Student: The target is a P-II family nitrogen regulator from Lachnospiraceae: MKKLTVIVKPANREDVIDIMESCAVYGVMETDITGYGNQKGYRVMYRGTMSGPNVLMKCKFETVGDDKTIEVLKGFLEKKLCTGNIGDGKIFVEKVADVIRVRTGQRGEEAL

The starting antibody Fv is: VH: EVQLQQSGAELVRPGALVKLSCKASGFTLTDVVIHWVKQRPEQGLELIGWINPRFDLIIYDPKFQDKASITADTSSNTAYLQLSSLTSEDTAVYYCARQKGKVIDYWGQGTTLTVSS VL: DIKMTQSPSSMSASLGESVTITCKASRDIDGNLSWYQQKPWKSPKTLIYYASRLADGVPSRFSGSGSGQDYSLTISSLESDDTATYYCLQRAAVSSTFGSGTKLELK

Here is the predicted structure of the unmutated complex.
Amino acid sequence: MKKLTVIVKPANREDVIDIMESCAVYGVMETDITGYGNQKGYRVMYRGTMSGPNVLMKCKFETVGDDKTIEVLKGFLEKKLCTGNIGDGKIFVEKVADVIRVRTGQRGEEAL
Amino acid sequence: EVQLQQSGAELVRPGALVKLSCKASGFTLTDVVIHWVKQRPEQGLELIGWINPRFDLIIYDPKFQDKASITADTSSNTAYLQLSSLTSEDTAVYYCARQKGKVIDYWGQGTTLTVSS
Amino acid sequence: DIKMTQSPSSMSASLGESVTITCKASRDIDGNLSWYQQKPWKSPKTLIYYASRLADGVPSRFSGSGSGQDYSLTISSLESDDTATYYCLQRAAVSSTFGSGTKLELK
Repeated sequence: MKKLTVIVKPANREDVIDIMESCAVYGVMETDITGYGNQKGYRVMYRGTMSGPNVLMKCKFETVGDDKTIEVLKGFLEKKLCTGNIGDGKIFVEKVADVIRVRTGQRGEEAL
Repeated sequence: EVQLQQSGAELVRPGALVKLSCKASGFTLTDVVIHWVKQRPEQGLELIGWINPRFDLIIYDPKFQDKASITADTSSNTAYLQLSSLTSEDTAVYYCARQKGKVIDYWGQGTTLTVSS
Repeated sequence: DIKMTQSPSSMSASLGESVTITCKASRDIDGNLSWYQQKPWKSPKTLIYYASRLADGVPSRFSGSGSGQDYSLTISSLESDDTATYYCLQRAAVSSTFGSGTKLELK
């Protein structure tokens, strides 16, 4: 079992959902996040000056699945999201030792 | 009106190559996933693979990885299934089907392929 | 890959009877299962999606149920037009898997 996390610009939200549905990935957690880094974001005008940190709005998607589905999803997201530009996003893939569905007590891939 | 119009029946020799077509009308091919399904005579349904034409994402079932090539031409709103190194085991009806969202909701009429010497 | 075990492989029944066809998945598919009807020489037609949702234009005598690994298609008040082969399909993994089919014949 593997966990995939992908962090993208808000403009890519619907494309990520479409790709996930194509791969039969429906159990997805989505989180709006803020990031700080080298990319420009919005800043706040205060008394006629730019102030505050550069803030970048991102969407984070997380899902757990079997190795084959996650490898396919990773490849598809990588292919679609790559524009060669800063802000294309990041994909993280992690090994997952166990998953438990609390309602039923199912474990491993049966709990997905 | 939603339609998937498949190409006509094919009679081919072993070792040949064939390209089957599935033309969509009533919707844009880039809004859906197209599945290709094989059904041998008196047999069940078997997934060959699928394509998401919007992103050019393609998956093959391992049984068909070296047999099938799935493509799409978005300008003609048409998906294609190419089969190579044909044998009698490839004699079947081939369906295309669309997936919209989570659901495979519409099937083409099928194309009969007969491989005989 | 997710294996689908469909049973029975064939059955006969009389007009007006009720029949049940089952599919068991090799793992939990969380209701990501559809049922199809294929009449002789025709392409498949969608009956049920997401385990229990009737497709448009399908008579209510068709019903789907199940969860986890176990799913059923029930056809009540059988009509002669129900002579067909019925297939389940899972879409809980990147590769779809069909059940082997159930051929239903009316006596």

Where do they meet?

Tutor: Binder residues carry VH or VL, numbered sequentially along each chain; all others are the target's. VH CDR-H2 lies against helical residues, including Asp18, Ile19, Ser22 and Phe76. VL CDR-L3 reaches Cys23, Val72 and the loop bearing Tyr26. All structures and outcomes here are computed predictions for the interface, not measurements.

Student: What happens with VH Leu57→Thr, VH Gln99→His and VL Arg91→Val?

Tutor: Predicted binding is much weaker. Originally, VH Leu57 rests against Ile19 and Phe76, VH Gln99 grazes Glu21 and Ser22, and VL Arg91 hydrogen-bonds to their backbone. The mutant has no reliable placement, so its contacts are unknown.

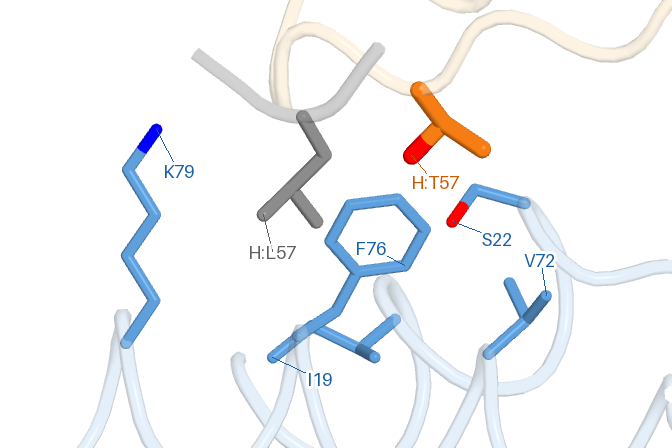
VH Leu57→Thr near Ile19 and Phe76, with the old side chain gray, the new one orange and target residues blue. These views use one predicted model apiece and draw its polar contacts as dashes; the text follows the consensus of the predictions, so the two can differ.

Student: And VL Asp28→Asn with VL Val94→Leu?

Tutor: The modelled interface improves, making this the best design so far. VL Leu94 meets Cys23, Lys68, Thr69 and Val72 as valine does, perhaps filling the space better. VL Asn28 trades a salt bridge with Arg101 for a hydrogen bond to Leu112's backbone. The gain comes despite VL Asp1 and VL Arg27 also losing salt bridges.

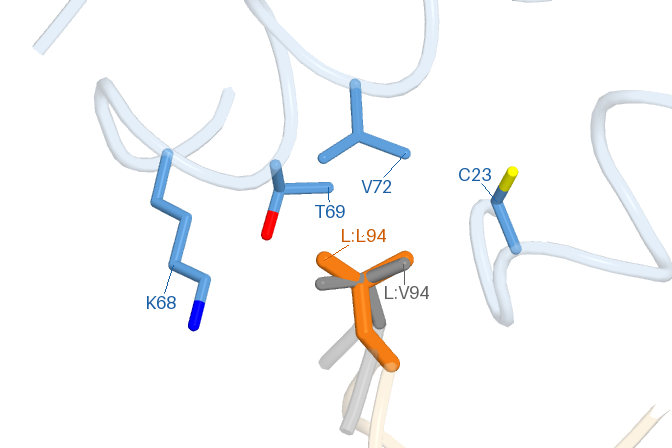
VL Val94→Leu beside Cys23, Lys68, Thr69 and Val72.

Student: What if we add VH Val33→Thr, VH Leu57→Phe and VL Asp30→Glu?

Tutor: This mutant is predicted to bind more tightly, and all three changes carry forward. VH Thr33 is valine-sized but has a hydroxyl, turning simple contact with Ser22 into a hydrogen bond. VH Phe57 reaches beyond Ile19 and Phe76 to Lys79 and Lys80. The longer VL Glu30 forms a salt bridge with Arg101 and touches Leu112. Any of these could contribute.

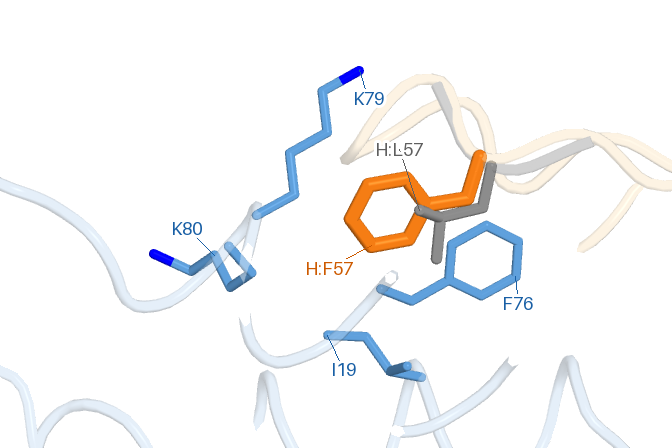
VH Leu57→Phe among Ile19, Phe76, Lys79 and Lys80.

Student: How about VH Thr33→Val, VH Phe57→Leu and VL Ala92→Pro?

Tutor: Predicted affinity is far lower. The reversions give up the hydrogen bond from VH position 33 to Ser22 and the contact from VH position 57 to Lys79. VL Pro92, like alanine, only brushes Ala24 and Tyr26, but its rigid ring may disturb CDR-L3: neighboring VL Arg91 loses its bond to Ser22's backbone.

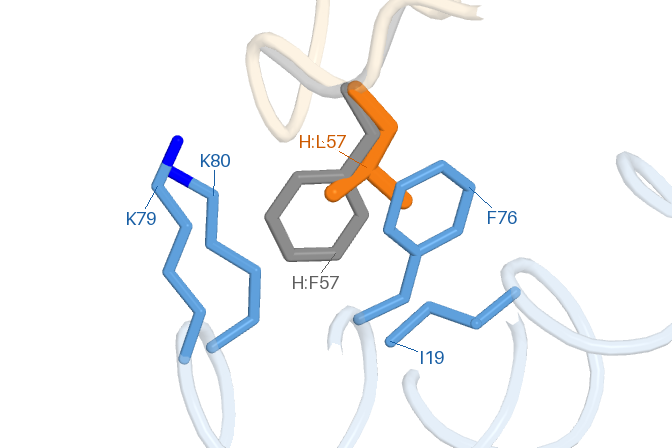
VH Phe57→Leu with Ile19, Phe76, Lys79 and Lys80.

Student: What do VH Phe55→Asn and VL Asn32→Gln do?

Tutor: The modelled interaction gets much weaker, and no dependable arrangement emerges. In the best design so far, VH Phe55 spreads across Asp15, Asp18, Ile19 and Lys80, while VL Asn32 touches Tyr26. A small amide probably cannot cover the same surface as that ring, though the longer VL side chain may also matter.

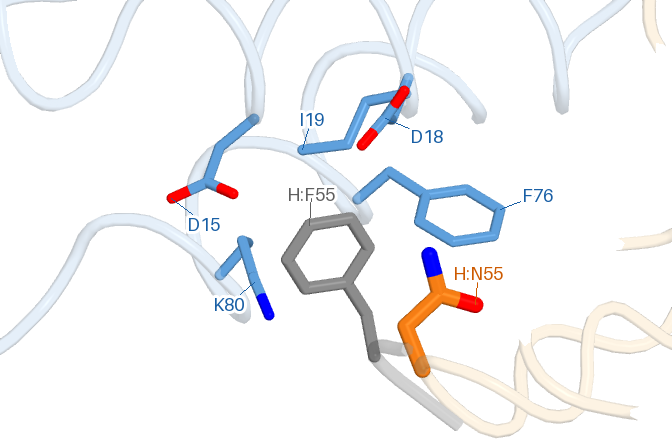
VH Phe55→Asn near Asp15, Asp18, Ile19 and Lys80.

Student: And VH Phe57→Ile with VL Arg91→Ser?

Tutor: Predicted binding is again far weaker, with the complex too uncertain to interpret. Serine is probably too short to replace VL Arg91's bond to Ser22's backbone, and isoleucine reshapes the contact with Ile19 and Phe76. Their effects cannot be separated.

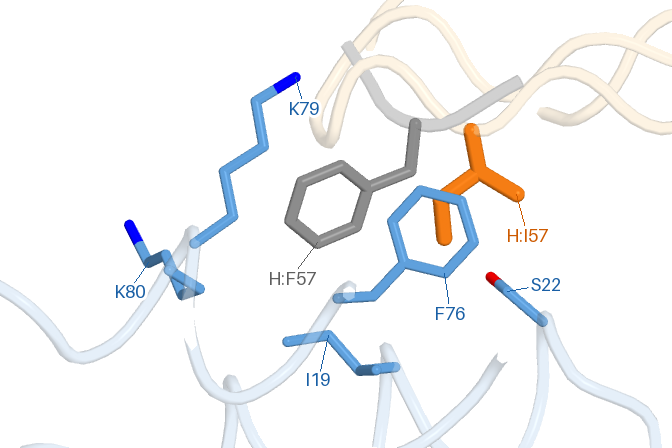
VH Phe57→Ile near Ile19, Phe76 and Lys79.

Student: What about VH Phe57→Leu with VL Ala93→Leu?

Tutor: The modelled interface deteriorates. VL Leu93 touches Thr69 and uses its backbone to bond to Ala24 and Thr69, whereas alanine only skims Cys23 and Ala24. However, VL Arg91 loses its bond to Tyr26, and VH Leu57 misses Lys79 and Lys80. The new contacts apparently do not compensate.

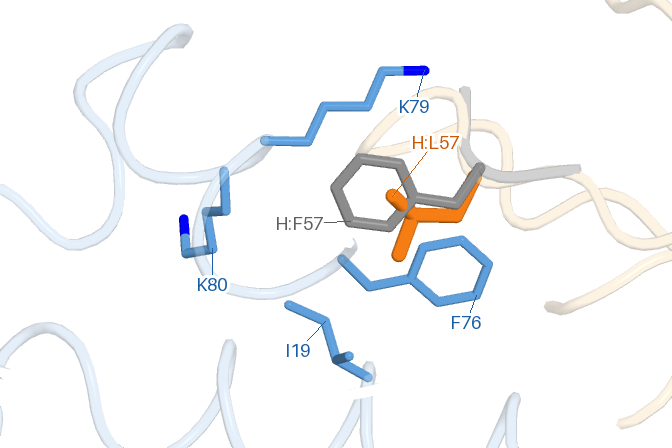
VH Phe57→Leu beside Ile19, Phe76, Lys79 and Lys80.

Student: Suppose VH Phe57→Leu comes with VL Asn28→Asp instead?

Tutor: That mutant is predicted to bind more weakly. VL Asp28 restores the salt bridge to Arg101, which asparagine scarcely reaches, and VH Asp56 pairs with Lys79. Yet VH Leu57 again misses both lysines. Exposed salt bridges compete with water, which may limit their value.

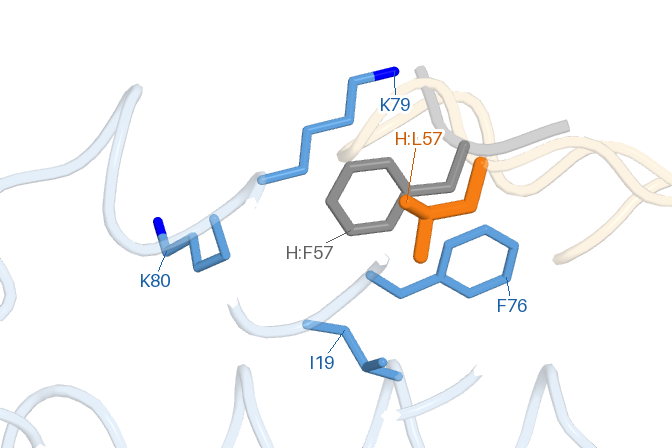
VH Phe57→Leu shown against Ile19, Phe76, Lys79 and Lys80.

Student: And VH Phe57→Leu with VH Ile59→Lys?

Tutor: Predicted affinity drops sharply. VH Leu57 misses Lys80, and while VH Ile59 lies against Phe76, lysine there finds no lasting partner. A charged tip probably suits this hydrophobic patch poorly.

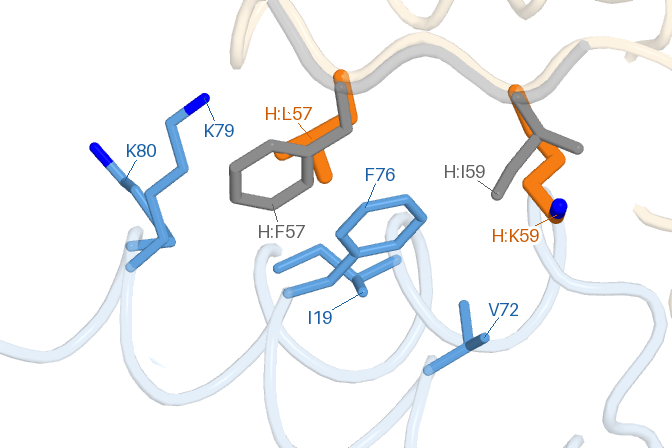
VH Phe57→Leu and VH Ile59→Lys near Ile19, Val72 and Phe76.

Student: What about VH Phe57→Leu with VH Ile58→Leu?

Tutor: The modelled interaction gets far weaker. Either residue at VH position 58 hardly meets Phe76, so its own contacts explain little. VH Leu57 misses the lysines, and other links vanish: VH Thr33 to Ser22, VH Trp50 to Cys23, and VH Asn52 to Asp18. Altered branching may reposition CDR-H2.

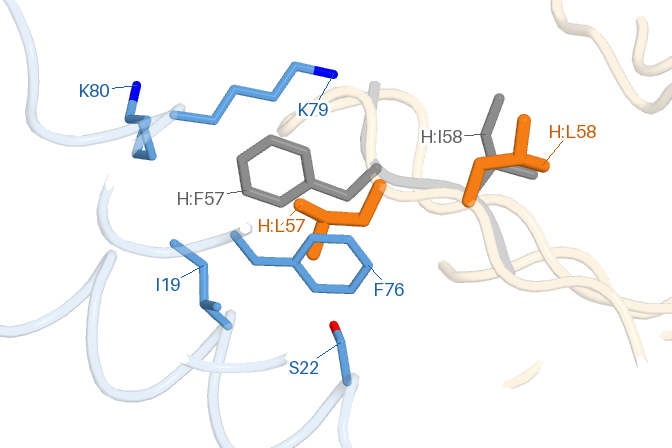
VH Phe57→Leu and VH Ile58→Leu near Ile19, Ser22 and Phe76.

Student: How do VH Arg54→Lys, VH Gln99→Tyr and VH Lys102→Gly fare?

Tutor: Predicted binding is weaker. VH Lys54 keeps the salt bridge to Asp18 and adds Asp15. VH Tyr99 bonds to Tyr26 instead of Glu21's backbone, while VH Gly102 gives up Tyr26 and bonds to Glu21. Those same links from VH Thr33, VH Trp50 and VH Asn52 disappear, which may outweigh the additions.

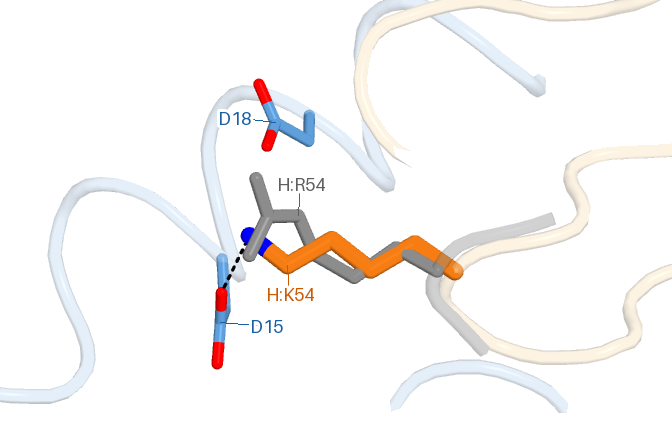
VH Arg54→Lys beside Asp15 and Asp18.

Student: And VH Gly101→Asn with VL Asn32→Leu?

Tutor: The modelled interface deteriorates badly. VL Leu32 still touches Tyr26, while VH Asn101 loses glycine's faint contact with Glu21. The same VH links to Ser22, Cys23 and Asp18 break. Perhaps CDR-H3 needs glycine's flexibility, but neither change is isolated.

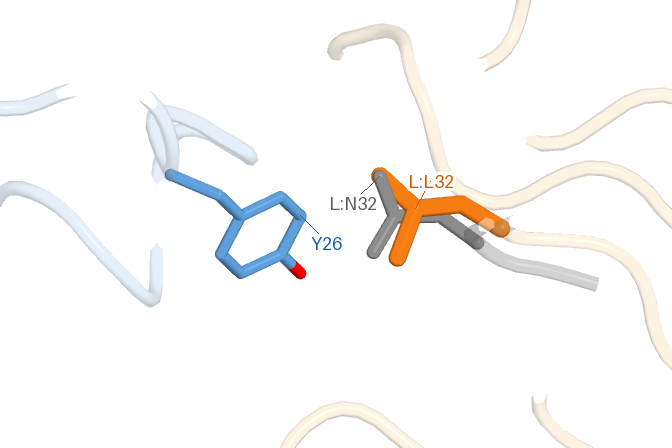
VL Asn32→Leu next to Tyr26.

Student: What of VL Arg91→Lys with VL Leu94→Val?

Tutor: Predicted affinity is lower. VL Lys91 keeps the positive charge and the bond from its own backbone to Tyr26, but loses the bond to Ser22's backbone, perhaps for lack of arginine's broad guanidinium group. The shorter VL Val94 no longer reaches Thr69.

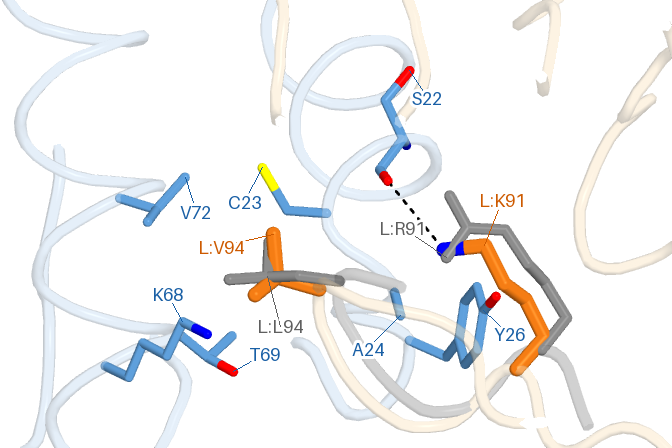
VL Leu94→Val and VL Arg91→Lys near Ser22, Tyr26, Thr69 and Val72.

Student: And VH Gly101→Asn with VL Arg91→Glu?

Tutor: This mutant is predicted to bind much more weakly, and its position on the target is unresolved. Glutamate cannot donate hydrogen bonds to backbone carbonyls as arginine can, and nearby Glu21 may repel it. Replacing VH Gly101, close to Glu21, could also contribute.

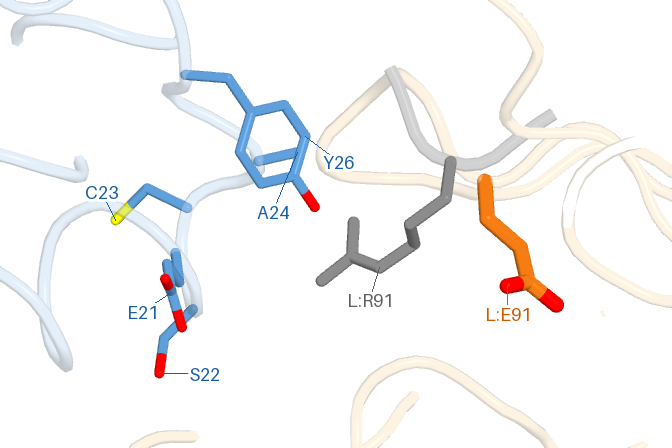
VL Arg91→Glu near Glu21, Ser22 and Tyr26.

Student: What happens with VH Phe57→Asn and VL Glu30→Gly?

Tutor: The modelled interaction gets stronger, so this becomes the best design so far. VH Asn57 gives up Ile19 and Lys80 but still touches Phe76 and hydrogen-bonds to Lys79. The backbones of VH Phe55 and VH Asp56 now bond to Lys79 too. VL Gly30 drops the contacts with Arg101 and Leu112. The network around Lys79 may explain the gain, though glycine could also help.

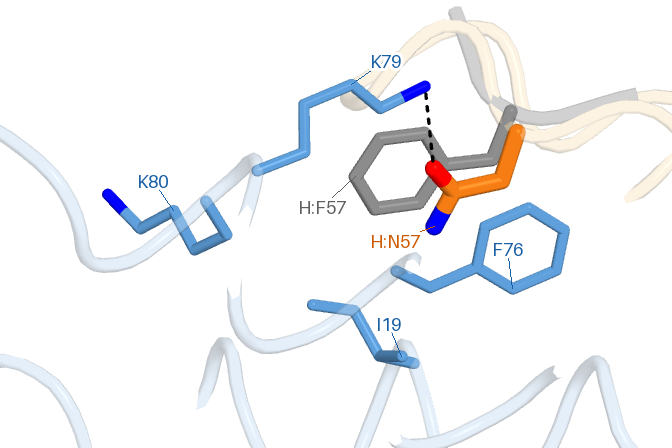
VH Phe57→Asn among Ile19, Phe76, Lys79 and Lys80.

Student: And from there, VH Ile59→Leu, VH Gly101→Leu and VL Arg91→Asn?

Tutor: Predicted binding is much weaker, and the antibody shifts on the target. VH Leu59 keeps Val72 but loses Phe76, and VH Leu101 makes no stable contact. VL Asn91 loses the bonds to Ser22 and Tyr26. The VH links to Ser22, Cys23 and Asp18 noted earlier break again.

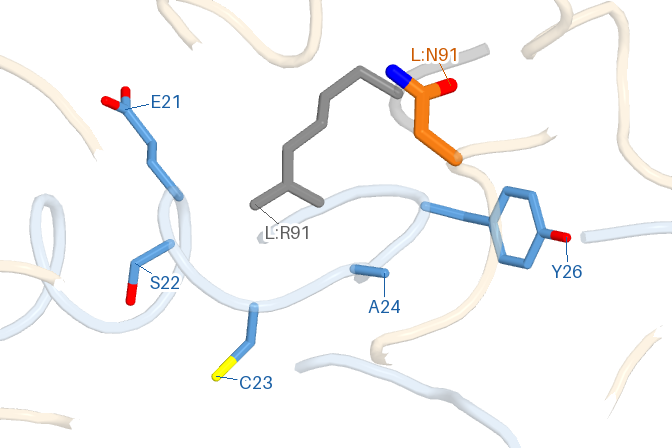
VL Arg91→Asn near Glu21, Ser22 and Tyr26.

Student: Which design is best overall?

Tutor: The one carrying VH Val33→Thr, VH Leu57→Asn, VL Asp28→Asn, VL Asp30→Gly and VL Val94→Leu. Its interface is confidently modelled, and its predicted affinity is far higher than the start's.

Its sequence is: VH: EVQLQQSGAELVRPGALVKLSCKASGFTLTDVTIHWVKQRPEQGLELIGWINPRFDNIIYDPKFQDKASITADTSSNTAYLQLSSLTSEDTAVYYCARQKGKVIDYWGQGTTLTVSS VL: DIKMTQSPSSMSASLGESVTITCKASRNIGGNLSWYQQKPWKSPKTLIYYASRLADGVPSRFSGSGSGQDYSLTISSLESDDTATYYCLQRAALSSTFGSGTKLELK

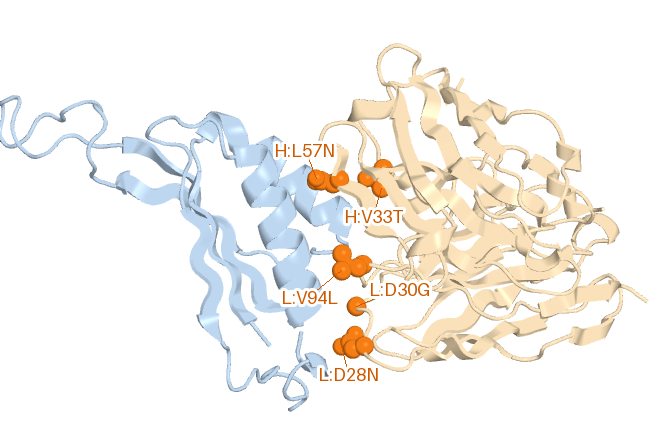
The whole final complex, target pale blue and binder pale orange, with side chains that differ from the start as orange spheres.

Student: So what does this target want from a binder?

Tutor: The predictions favor hydrogen bonds around Asp18 and Ser22, from VH Thr33, VH Asn52 and VL Arg91, with VH Arg54 pairing with Asp18. Beside these, they favor hydrophobic cover: VH Trp50 at Cys23, VH Phe55 over Ile19, VH Ile59 against Val72 and Phe76, and VL Leu94 between Cys23 and Val72. At VH position 57, phenylalanine appears in an improved design, but the best has a small amide that touches Phe76 and bonds to Lys79.

Changes always come in groups, so individual lessons are inferences. Still, every mutant replacing VL Arg91 or VH Gly101 has weaker predicted binding. The predictions also argue against charge at VH position 59, proline at VL position 92, and pursuing salt bridges to Arg101 at the expense of the contacts around Asp18, Ser22 and Phe76.